# Side-chain swaps in a minibinder against YusO

The target was the putative HTH-type transcriptional regulator YusO from Planctomycetota.

Target sequence: MSPNKKSEPTQDPRPLQQELKKKAPFTSPHQEAVLNVLRTSDQFQNRFCRLLRKYGLTGSQYNVLRILRGEGKPLPSLEIADRMIQVVPAITGLIDRLEKQGFVSRDRSTVDRRVVNVAITNKGLDVLEPLDRPVETLHKQLLKHLDRSELSQLNHLLEKARSRLDAADD

Starting binder sequence: SVSSEIFSIAIVLERDKRPDGDDKAVSHFKNYVEEYGISAAEAREALRRALREIKNPRVRRVLRRMARSL

Modelled complex:
Amino acid sequence: MSPNKKSEPTQDPRPLQQELKKKAPFTSPHQEAVLNVLRTSDQFQNRFCRLLRKYGLTGSQYNVLRILRGEGKPLPSLEIADRMIQVVPAITGLIDRLEKQGFVSRDRSTVDRRVVNVAITNKGLDVLEPLDRPVETLHKQLLKHLDRSELSQLNHLLEKARSRLDAADD
Amino acid sequence: SVSSEIFSIAIVLERDKRPDGDDKAVSHFKNYVEEYGISAAEAREALRRALREIKNPRVRRVLRRMARSL
């Protein structure tokens, strides 16, 4: 007996053209792929935004705090900016807001007093801790319908797609 | 201070040789200057002062790019 995997119509993958109710085909497979990535990213971001809002954080604020906690020592602002998942042109303003909220502090380097580093505070650690489990759960929920092979291939293809972008003009 | 930001950028550049690191540093400094409303003249003067202390040739080239981008 196999009531097959198609018994969940809202879970079946739909071509992007169908989702958008687009009458003409995409002009190229490149266009279709770019638009699929953009649509998927928007949907993921909306889900993370909704979760993080319950804890008073934006996605960018959360990302900064995770970077600092993961590093375990203070970092200069350029290093934080470089490790962000999304580019934040106003990284200094973002850090200022985090500092005003007490989540980070600016410390002079003990090695070179001319250098200023950003460090996560105990208050910053405290706002992150209750998010760890919900964020992990959300990652798994968003992609639980992909098996290990599909996840591996997805990661590889996205990394390959980005490999020529670091030399491009913005 | 603008001086502190310049030296902080210099440390990152010395550690990280990735191909896009120079461009990221220039963009980062330009954004910093704009966010704090620092005049181009003040920023260029801080860069000139830092160049008197910084010897690394790559970092010096990036600092000069920063000055030109203002």
């Amino acid at each position: 007996m196999s009531p097959n995997k198609k018994s969940e119509p809202t879970q079946d993958p739909r071509p992007l053209q169908q989702e958008l109710k687009k009458k003409a085909p995409f002009t190229s497979p490149h266009q279709e792929a770019v638009l699929n990535v953009l649509r998927t990213s928007d949907q993921f971001q909306n889900r993370f935004c909704r979760l993080l809002r319950k804890y008073g954080l934006t996605g960018s604020q959360y990302n900064v705090l995770r970077i600092l906690r993961g590093e375990g020592k203070p970092l200069p602002s350029l290093e934080i900016a470089d490790r962000m998942i999304q580019v934040v042109p106003a990284i200094t303003g973002l850090i200022d807001r985090l500092e005003k909220q007490g989540f980070v502090s600016r410390d002079r380097s003990t090695v070179d007093r001319r250098v200023v580093n950003v460090a996560i505070t105990n208050k910053g650690l405290d706002v992150l801790e209750p998010l760890d489990r919900p964020v992990e759960t959300l990652h798994k929920q968003l992609l639980k319908h992909l098996d290990r092979s599909e996840l591996s291939q997805l990661n590889h293809l996205l990394e390959k797609a980005r490999s020529r972008l670091d030399a491009a003009d913005d | 201070s603008v001086s502190s930001e310049i030296f902080s950028i210099a440390i990152v550049l010395e550690r990280d040789k990735r191909p896009d690191g120079d461009d990221k540093a220039v963009s980062h400094f330009k954004n910093y200057v704009e966010e704090y409303g620092i005049s181009a003249a003040e920023a260029r003067e801080a860069l000139r002062r830092a160049l008197r202390e910084i010897k690394n040739p790559r970092v010096r080239r990036v600092l000069r790019r920063m000055a030109r981008s203002l």

All structures and binding changes described here were predicted by computation, not measured.

## Helix 1 beside target Arg114 and Ser77

Trial 1 made the swap F7D in the binder's first helix, where Phe7 rested against target Arg114. Predicted affinity fell sharply, and the variant could not be placed reliably on the target. Although aspartate can pair with arginine, it probably could not replace the broad surface of the ring.

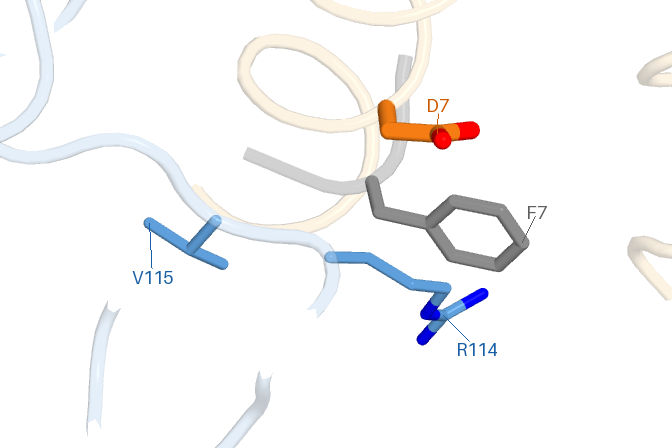
F7D beside target Arg114 and Val115, with the old side chain in gray, the new one in orange and target residues in blue. In every panel, a dashed line is a polar contact in that particular model; the discussion ignores those that don't recur across predictions.

Trial 2 combined E5D, R18F, D20L and Y32F. Binder Glu5 had hydrogen-bonded to target Ser77, Arg18 had formed a salt bridge with target Asp82, Asp20 had grazed target Asp166, and Tyr32 had leaned on target Thr92. The variant ranked far lower, with no dependable model of the complex. Shortening Glu5 or removing the salt bridge may have hurt, but the effects could not be separated.

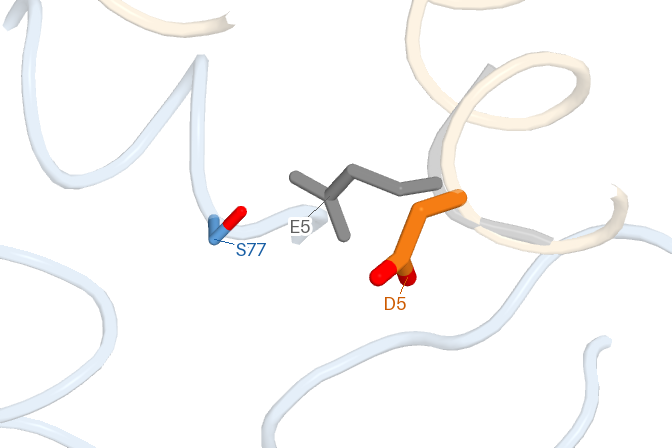
E5D near target Ser77, with the variant laid onto the earlier design's pose.

## Helix 2 along target Pro89 to Asp96

Trial 3 tested N31W, replacing a binder asparagine that hydrogen-bonded to the backbone of target Pro89. The variant was predicted to bind far worse, and its position was uncertain. Tryptophan was probably too bulky to sit so close to the target's backbone.

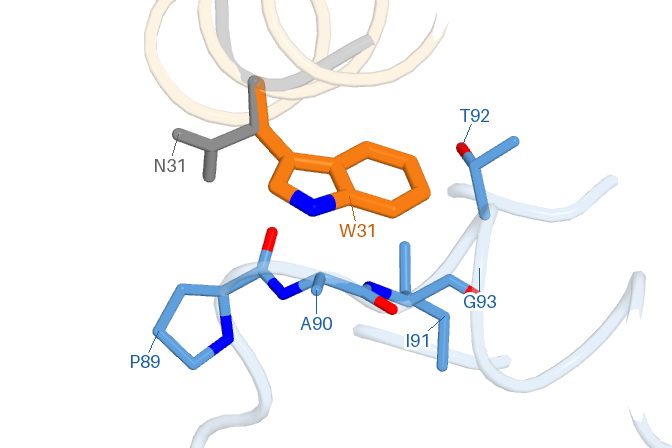
N31W overlaid on the earlier pose, beside target Pro89 through Gly93.

Trial 4 introduced Y36K, where binder Tyr36 lay against target Thr92 and Asp96 and hydrogen-bonded to the latter. Predicted affinity rose sharply. Lys36 kept the Thr92 contact and formed a salt bridge with Asp96, suggesting that its hydrocarbon stem preserved the packing while its charge suited the acid better than a hydroxyl. This variant became the parent sequence, on which the following swaps were made.

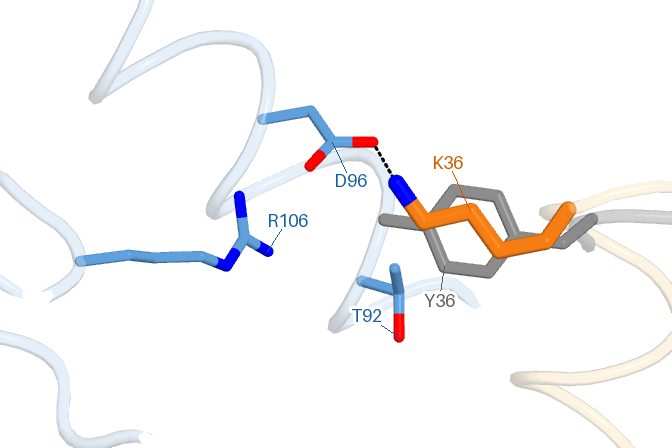
Y36K with target Thr92, Asp96 and Arg106.

Trial 5 applied I9W, R18I, E35Y and K36R. Binder Ile9 had touched target Leu78, while Arg18 and Lys36 had paired with target Asp82 and Asp96, respectively. Binder Glu35 had nestled against target Ala90 and Thr92, hydrogen-bonding to the backbone of Thr92 and Gly93. The combination greatly underperformed the parent sequence in silico and gave no trustworthy complex. Losing the Glu35 carboxylate, a good acceptor for backbone amides, was one of several plausible causes.

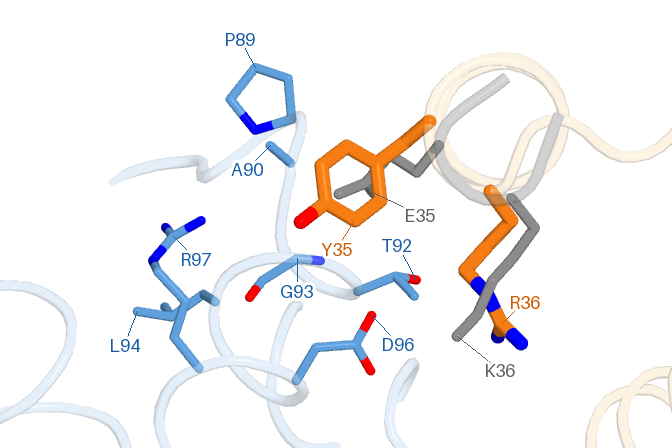
E35Y and K36R on the earlier pose, near target Ala90, Thr92, Gly93 and Asp96.

## The binder residues around target Asp82

Trial 6 brought together S8V, R18D, K24I and E35H. Binder Ser8 had hydrogen-bonded to the backbone of target Val116, Arg18 and Lys24 had both bridged to target Asp82, and Glu35 had held the target backbone at Thr92 and Gly93. These swaps were predicted to impair binding severely, and the new contacts could not be established. Removing the positive charges beside Asp82 and adding an acid may have turned attraction into repulsion, though the other swaps could also have contributed.

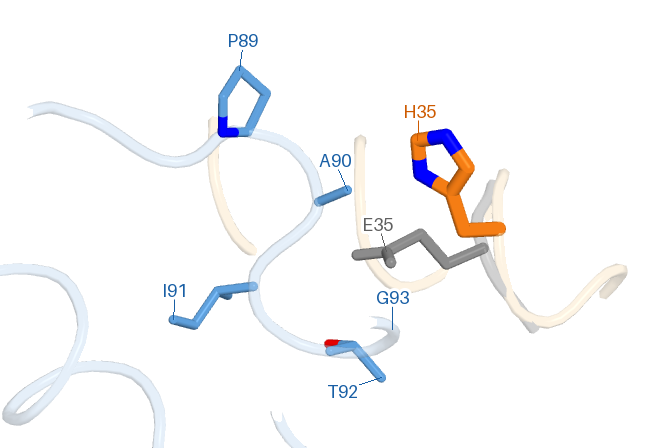
E35H superimposed on the earlier pose, with target Pro89 through Gly93.

Trial 7 made R18A alone, trimming the binder loop residue that paired with target Asp82. It ranked far below the parent sequence, with no reliable placement. Alanine has neither arginine's reach nor its charge, so the salt bridge appeared to matter even with binder Lys24 still present.

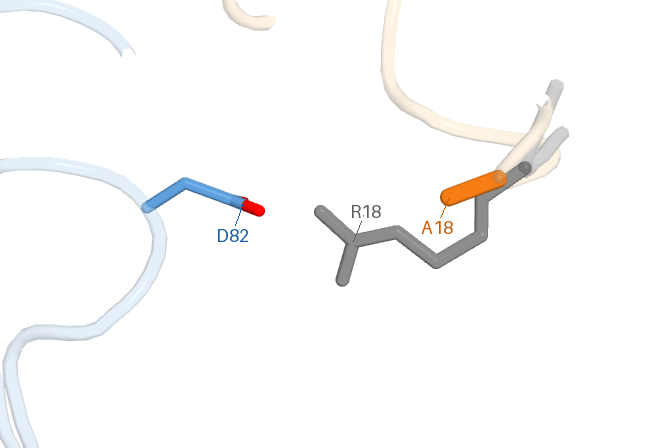
R18A opposite target Asp82, shown on the earlier pose.

## Helix 1 between target Ser77 and Val116

Trial 8 used F7Y to add a hydroxyl to the binder ring lying against target Arg114. Predicted affinity fell steeply. Tyr7 still met Arg114, so the contacts did not explain the loss.

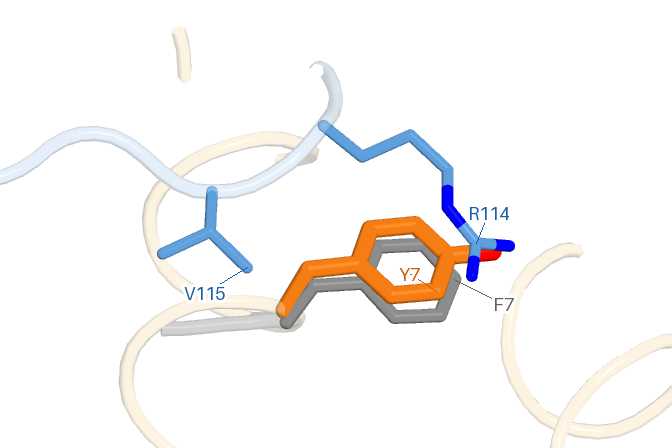
F7Y beside target Arg114 and Val115.

Trial 9 combined S4L, S8N, E35R and E53F. Binder Ser4 had hydrogen-bonded to target Arg108 and touched target Val116, Ser8 and Glu35 had bonded to the target's backbone, and Glu53 in helix 3 had formed a salt bridge with target Arg114. The variant was predicted to bind much worse, and no convincing complex emerged. Each swap enlarged a side chain at a polar contact, so crowding and lost bonds were both possible.

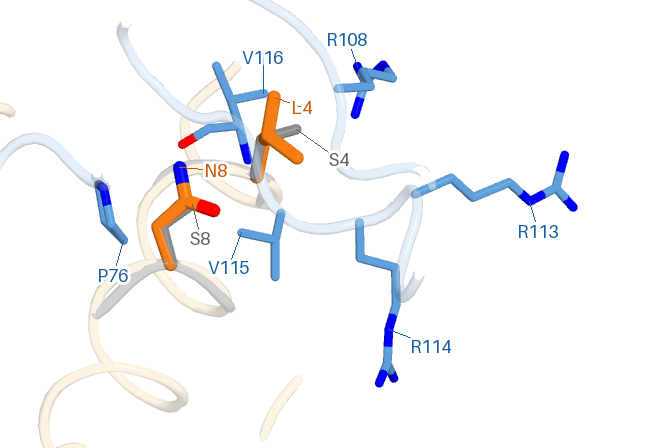
S4L and S8N on the earlier pose, near target Arg108, Arg114 and Val116.

Trial 10 tested E5N at the binder glutamate that hydrogen-bonded to target Ser77. It underperformed in silico by a wide margin, leaving the binding geometry unresolved. The shorter, neutral asparagine may have been unable to reach the serine hydroxyl or to accept as strong a bond.

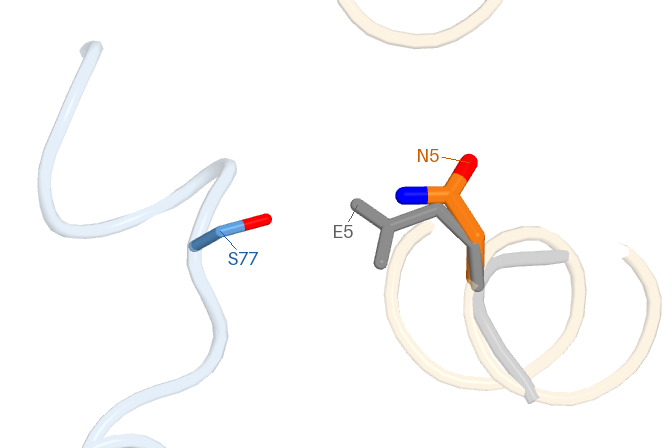
E5N with target Ser77, overlaid on the earlier pose.

Trial 11 returned to binder Phe7 and its contact with target Arg114, this time with F7V. The variant ranked far lower and could not be positioned with confidence. Together with the aspartate and tyrosine results, this suggested that the site favored phenylalanine's particular shape, and that being hydrophobic or aromatic was not enough.

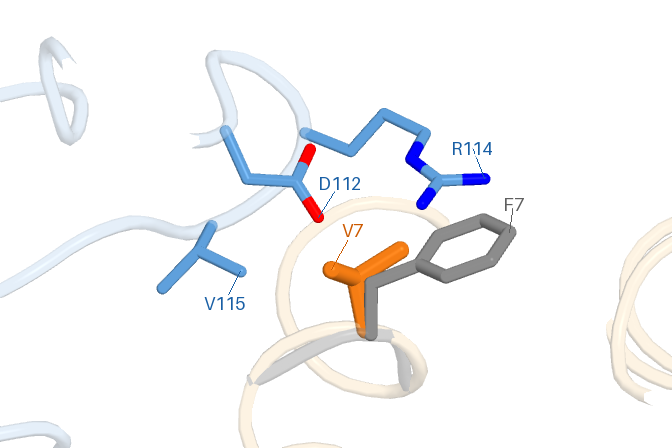
F7V on the earlier pose, with target Asp112, Arg114 and Val115.

## The face formed by helices 1 and 2

Trial 12 introduced N31S. In the parent sequence, binder Asn31 both touched target Pro89 and hydrogen-bonded to its backbone. Predicted affinity was essentially unchanged, and the swap was not kept. Ser31 retained the bond without the packing, while binder Lys36 now lay near the like charge of target Arg106. Given the tryptophan result, a small hydrogen-bond donor seemed to be what this position needed.

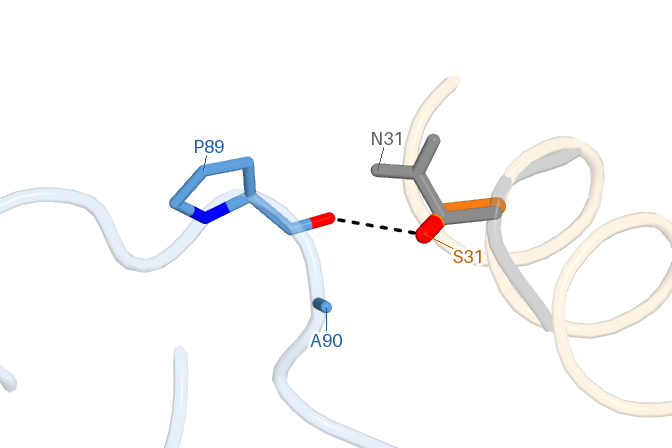
N31S beside target Pro89 and Ala90.

Trial 13 made F7W, R15M, D16L and H28S. Binder Phe7 had contacted target Arg114, Arg15 had paired with target Glu79, and Asp16 had sat near the similarly charged target Asp82. Binder His28 had rested on target Ser77 and Leu78, hydrogen-bonding to the serine. The set was predicted to impair binding greatly and yielded no credible arrangement. Any relief of repulsion at Asp16 was presumably outweighed by disruption elsewhere.

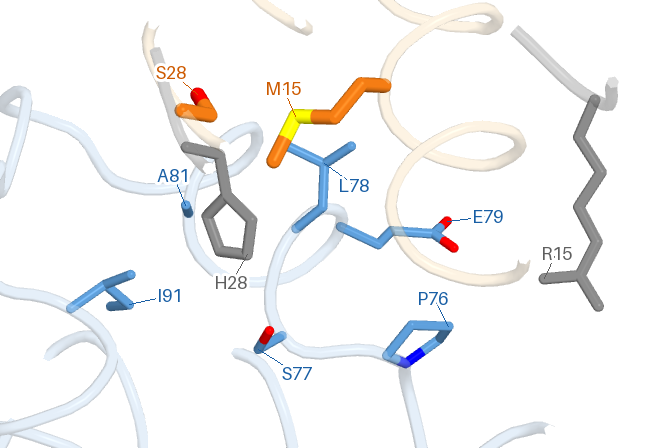
H28S and R15M on the earlier pose, near target Ser77, Leu78 and Glu79.

Trial 14 altered the hydrophobic side of helix 1 with F7W, I9T, I11W and V12M. Binder Phe7 had lain against target Arg114, Ile9 against target Leu78, Ile11 against target Val115, and Val12 against target Pro76 and Leu78. Predicted affinity fell far below that of the parent sequence, with no dependable placement. Reshaping so much of this surface probably spoiled its fit, though no single swap could be blamed.

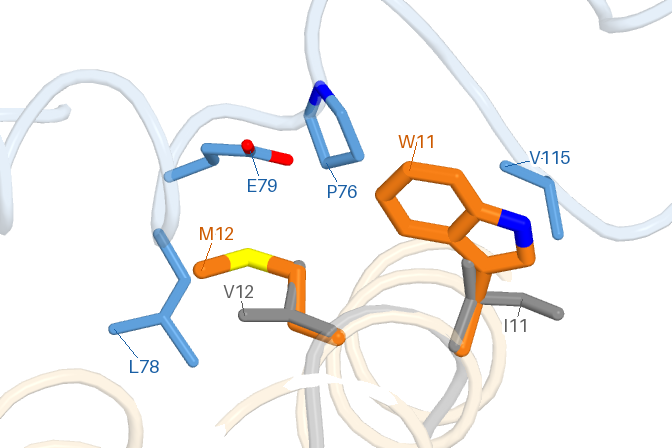
I11W and V12M on the earlier pose, with target Pro76, Leu78, Glu79 and Val115.

Trial 15 combined I11Y, D20G, G21F and D23N. Binder Ile11 had touched target Val115, Asp20 had lain against the like-charged target Asp166, and Gly21 and Asp23 of the binder had lacked steady target contacts. The variant was predicted to bind better and became the parent sequence.

Binder Tyr11 stayed against target Val115, and Phe21 reached target Leu78 and Asp82. In the binder, Gly20 had no lasting contact, Asn23 just brushed target Ala168, and Ser4 lost its contact with target Val116. The added aromatic packing and the removal of an acid facing another acid were likely contributors, but neither was tested alone.

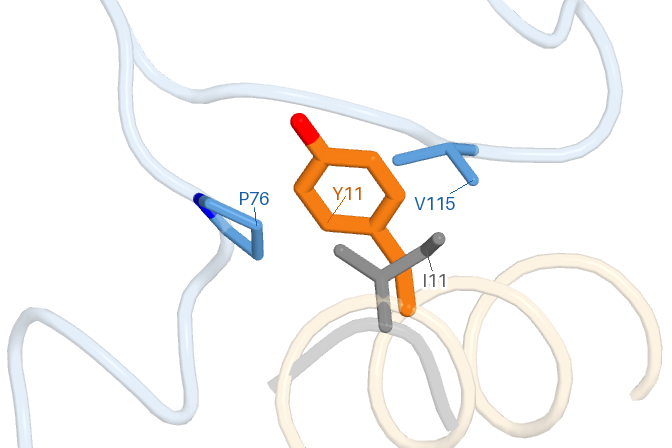
I11Y with target Pro76 and Val115.

## The start of helix 1 and target Arg108

Trial 16 tested S4E, where binder Ser4 hydrogen-bonded to target Arg108. It ranked about level with the parent sequence and was not carried forward. Glu4 formed a salt bridge with Arg108 and touched target Val116. The cost of desolvating and ordering a longer, charged side chain may have offset those gains.

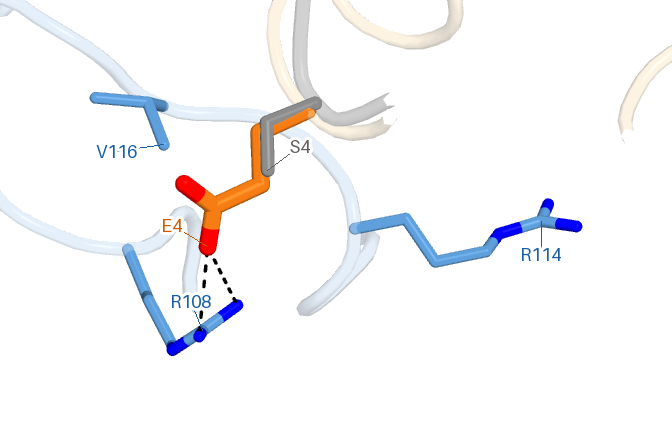
S4E with target Arg108, Arg114 and Val116.

Trial 17 applied S4Q, Y11W, F21H and Y32M. Binder Ser4 had bonded to target Arg108, Tyr11 had met target Val115, Phe21 had covered target Leu78 and Asp82, and Tyr32 had leaned on target Thr92. The variant was predicted to bind far worse.

Binder Gln4 touched target Val116 but made no bond to Arg108, and His21 kept Asp82 but lost Leu78. Met32 still met Thr92, while binder Trp11 and Val12 gained contacts with target Pro76 and Glu79, respectively. The unchanged binder Glu35 lost its packing against Thr92 and its bonds to the target backbone at Thr92 and Gly93. The losses probably outweighed the gains, illustrating how swaps can disturb contacts beyond their own positions.

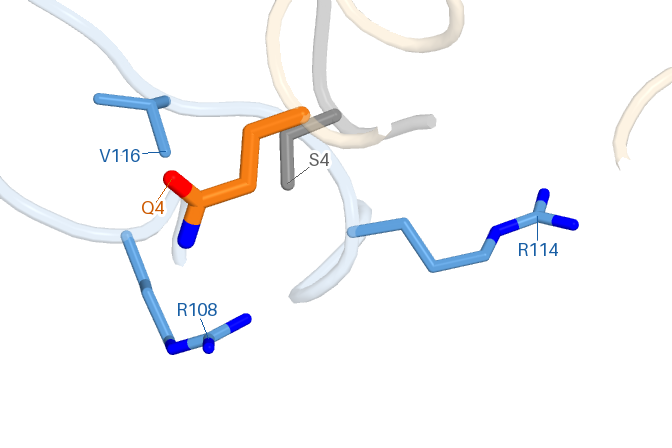
S4Q with target Arg108, Arg114 and Val116.

## The whole interface

The best design came from trial 15. It carried I11Y, D20G, G21F, D23N and Y36K, and ranked far higher than the start.

Final binder sequence: SVSSEIFSIAYVLERDKRPGFDNKAVSHFKNYVEEKGISAAEAREALRRALREIKNPRVRRVLRRMARSL

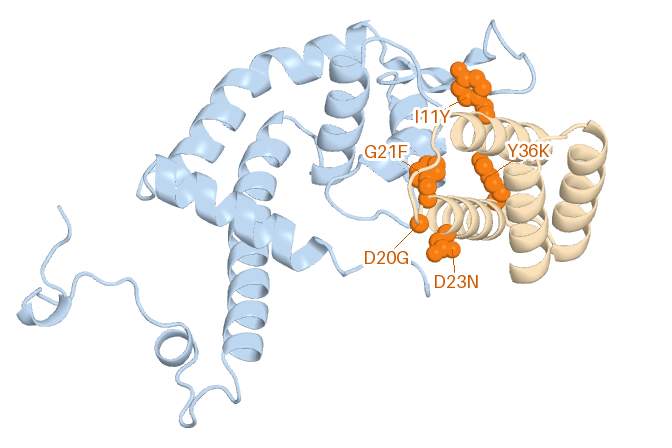
The final complex, with the target in pale blue, the binder in pale orange and side chains that differ from the start as orange spheres.

On binder helix 1, the predictions favored phenylalanine at position 7 against target Arg114 and glutamate at position 5 for target Ser77. Binder Ile9, Tyr11 and Val12 covered the target's hydrophobic Pro76, Leu78 and Val115, while binder Ser8 bonded to the backbone of target Val116. Position 4 accepted serine or glutamate opposite target Arg108.

In the binder's loop and helix 2, the predictions favored long, positive side chains facing the target's acids, most clearly Arg18 for Asp82 and Lys36 for Asp96, and a small polar residue at position 31. The best design also had Phe21 and His28 against target Leu78, Lys24 paired with target Asp82, Tyr32 and Glu35 at target Thr92, and no acid at position 20, with Glu53 of helix 3 bridging to target Arg114. These positions were only changed in groups, so their individual worth was less certain.

The swaps to avoid, by these predictions, were those that replaced Phe7, removed the charge of Arg18, made Glu5 short and neutral, put bulk at position 31, or changed several established polar or packing contacts at once.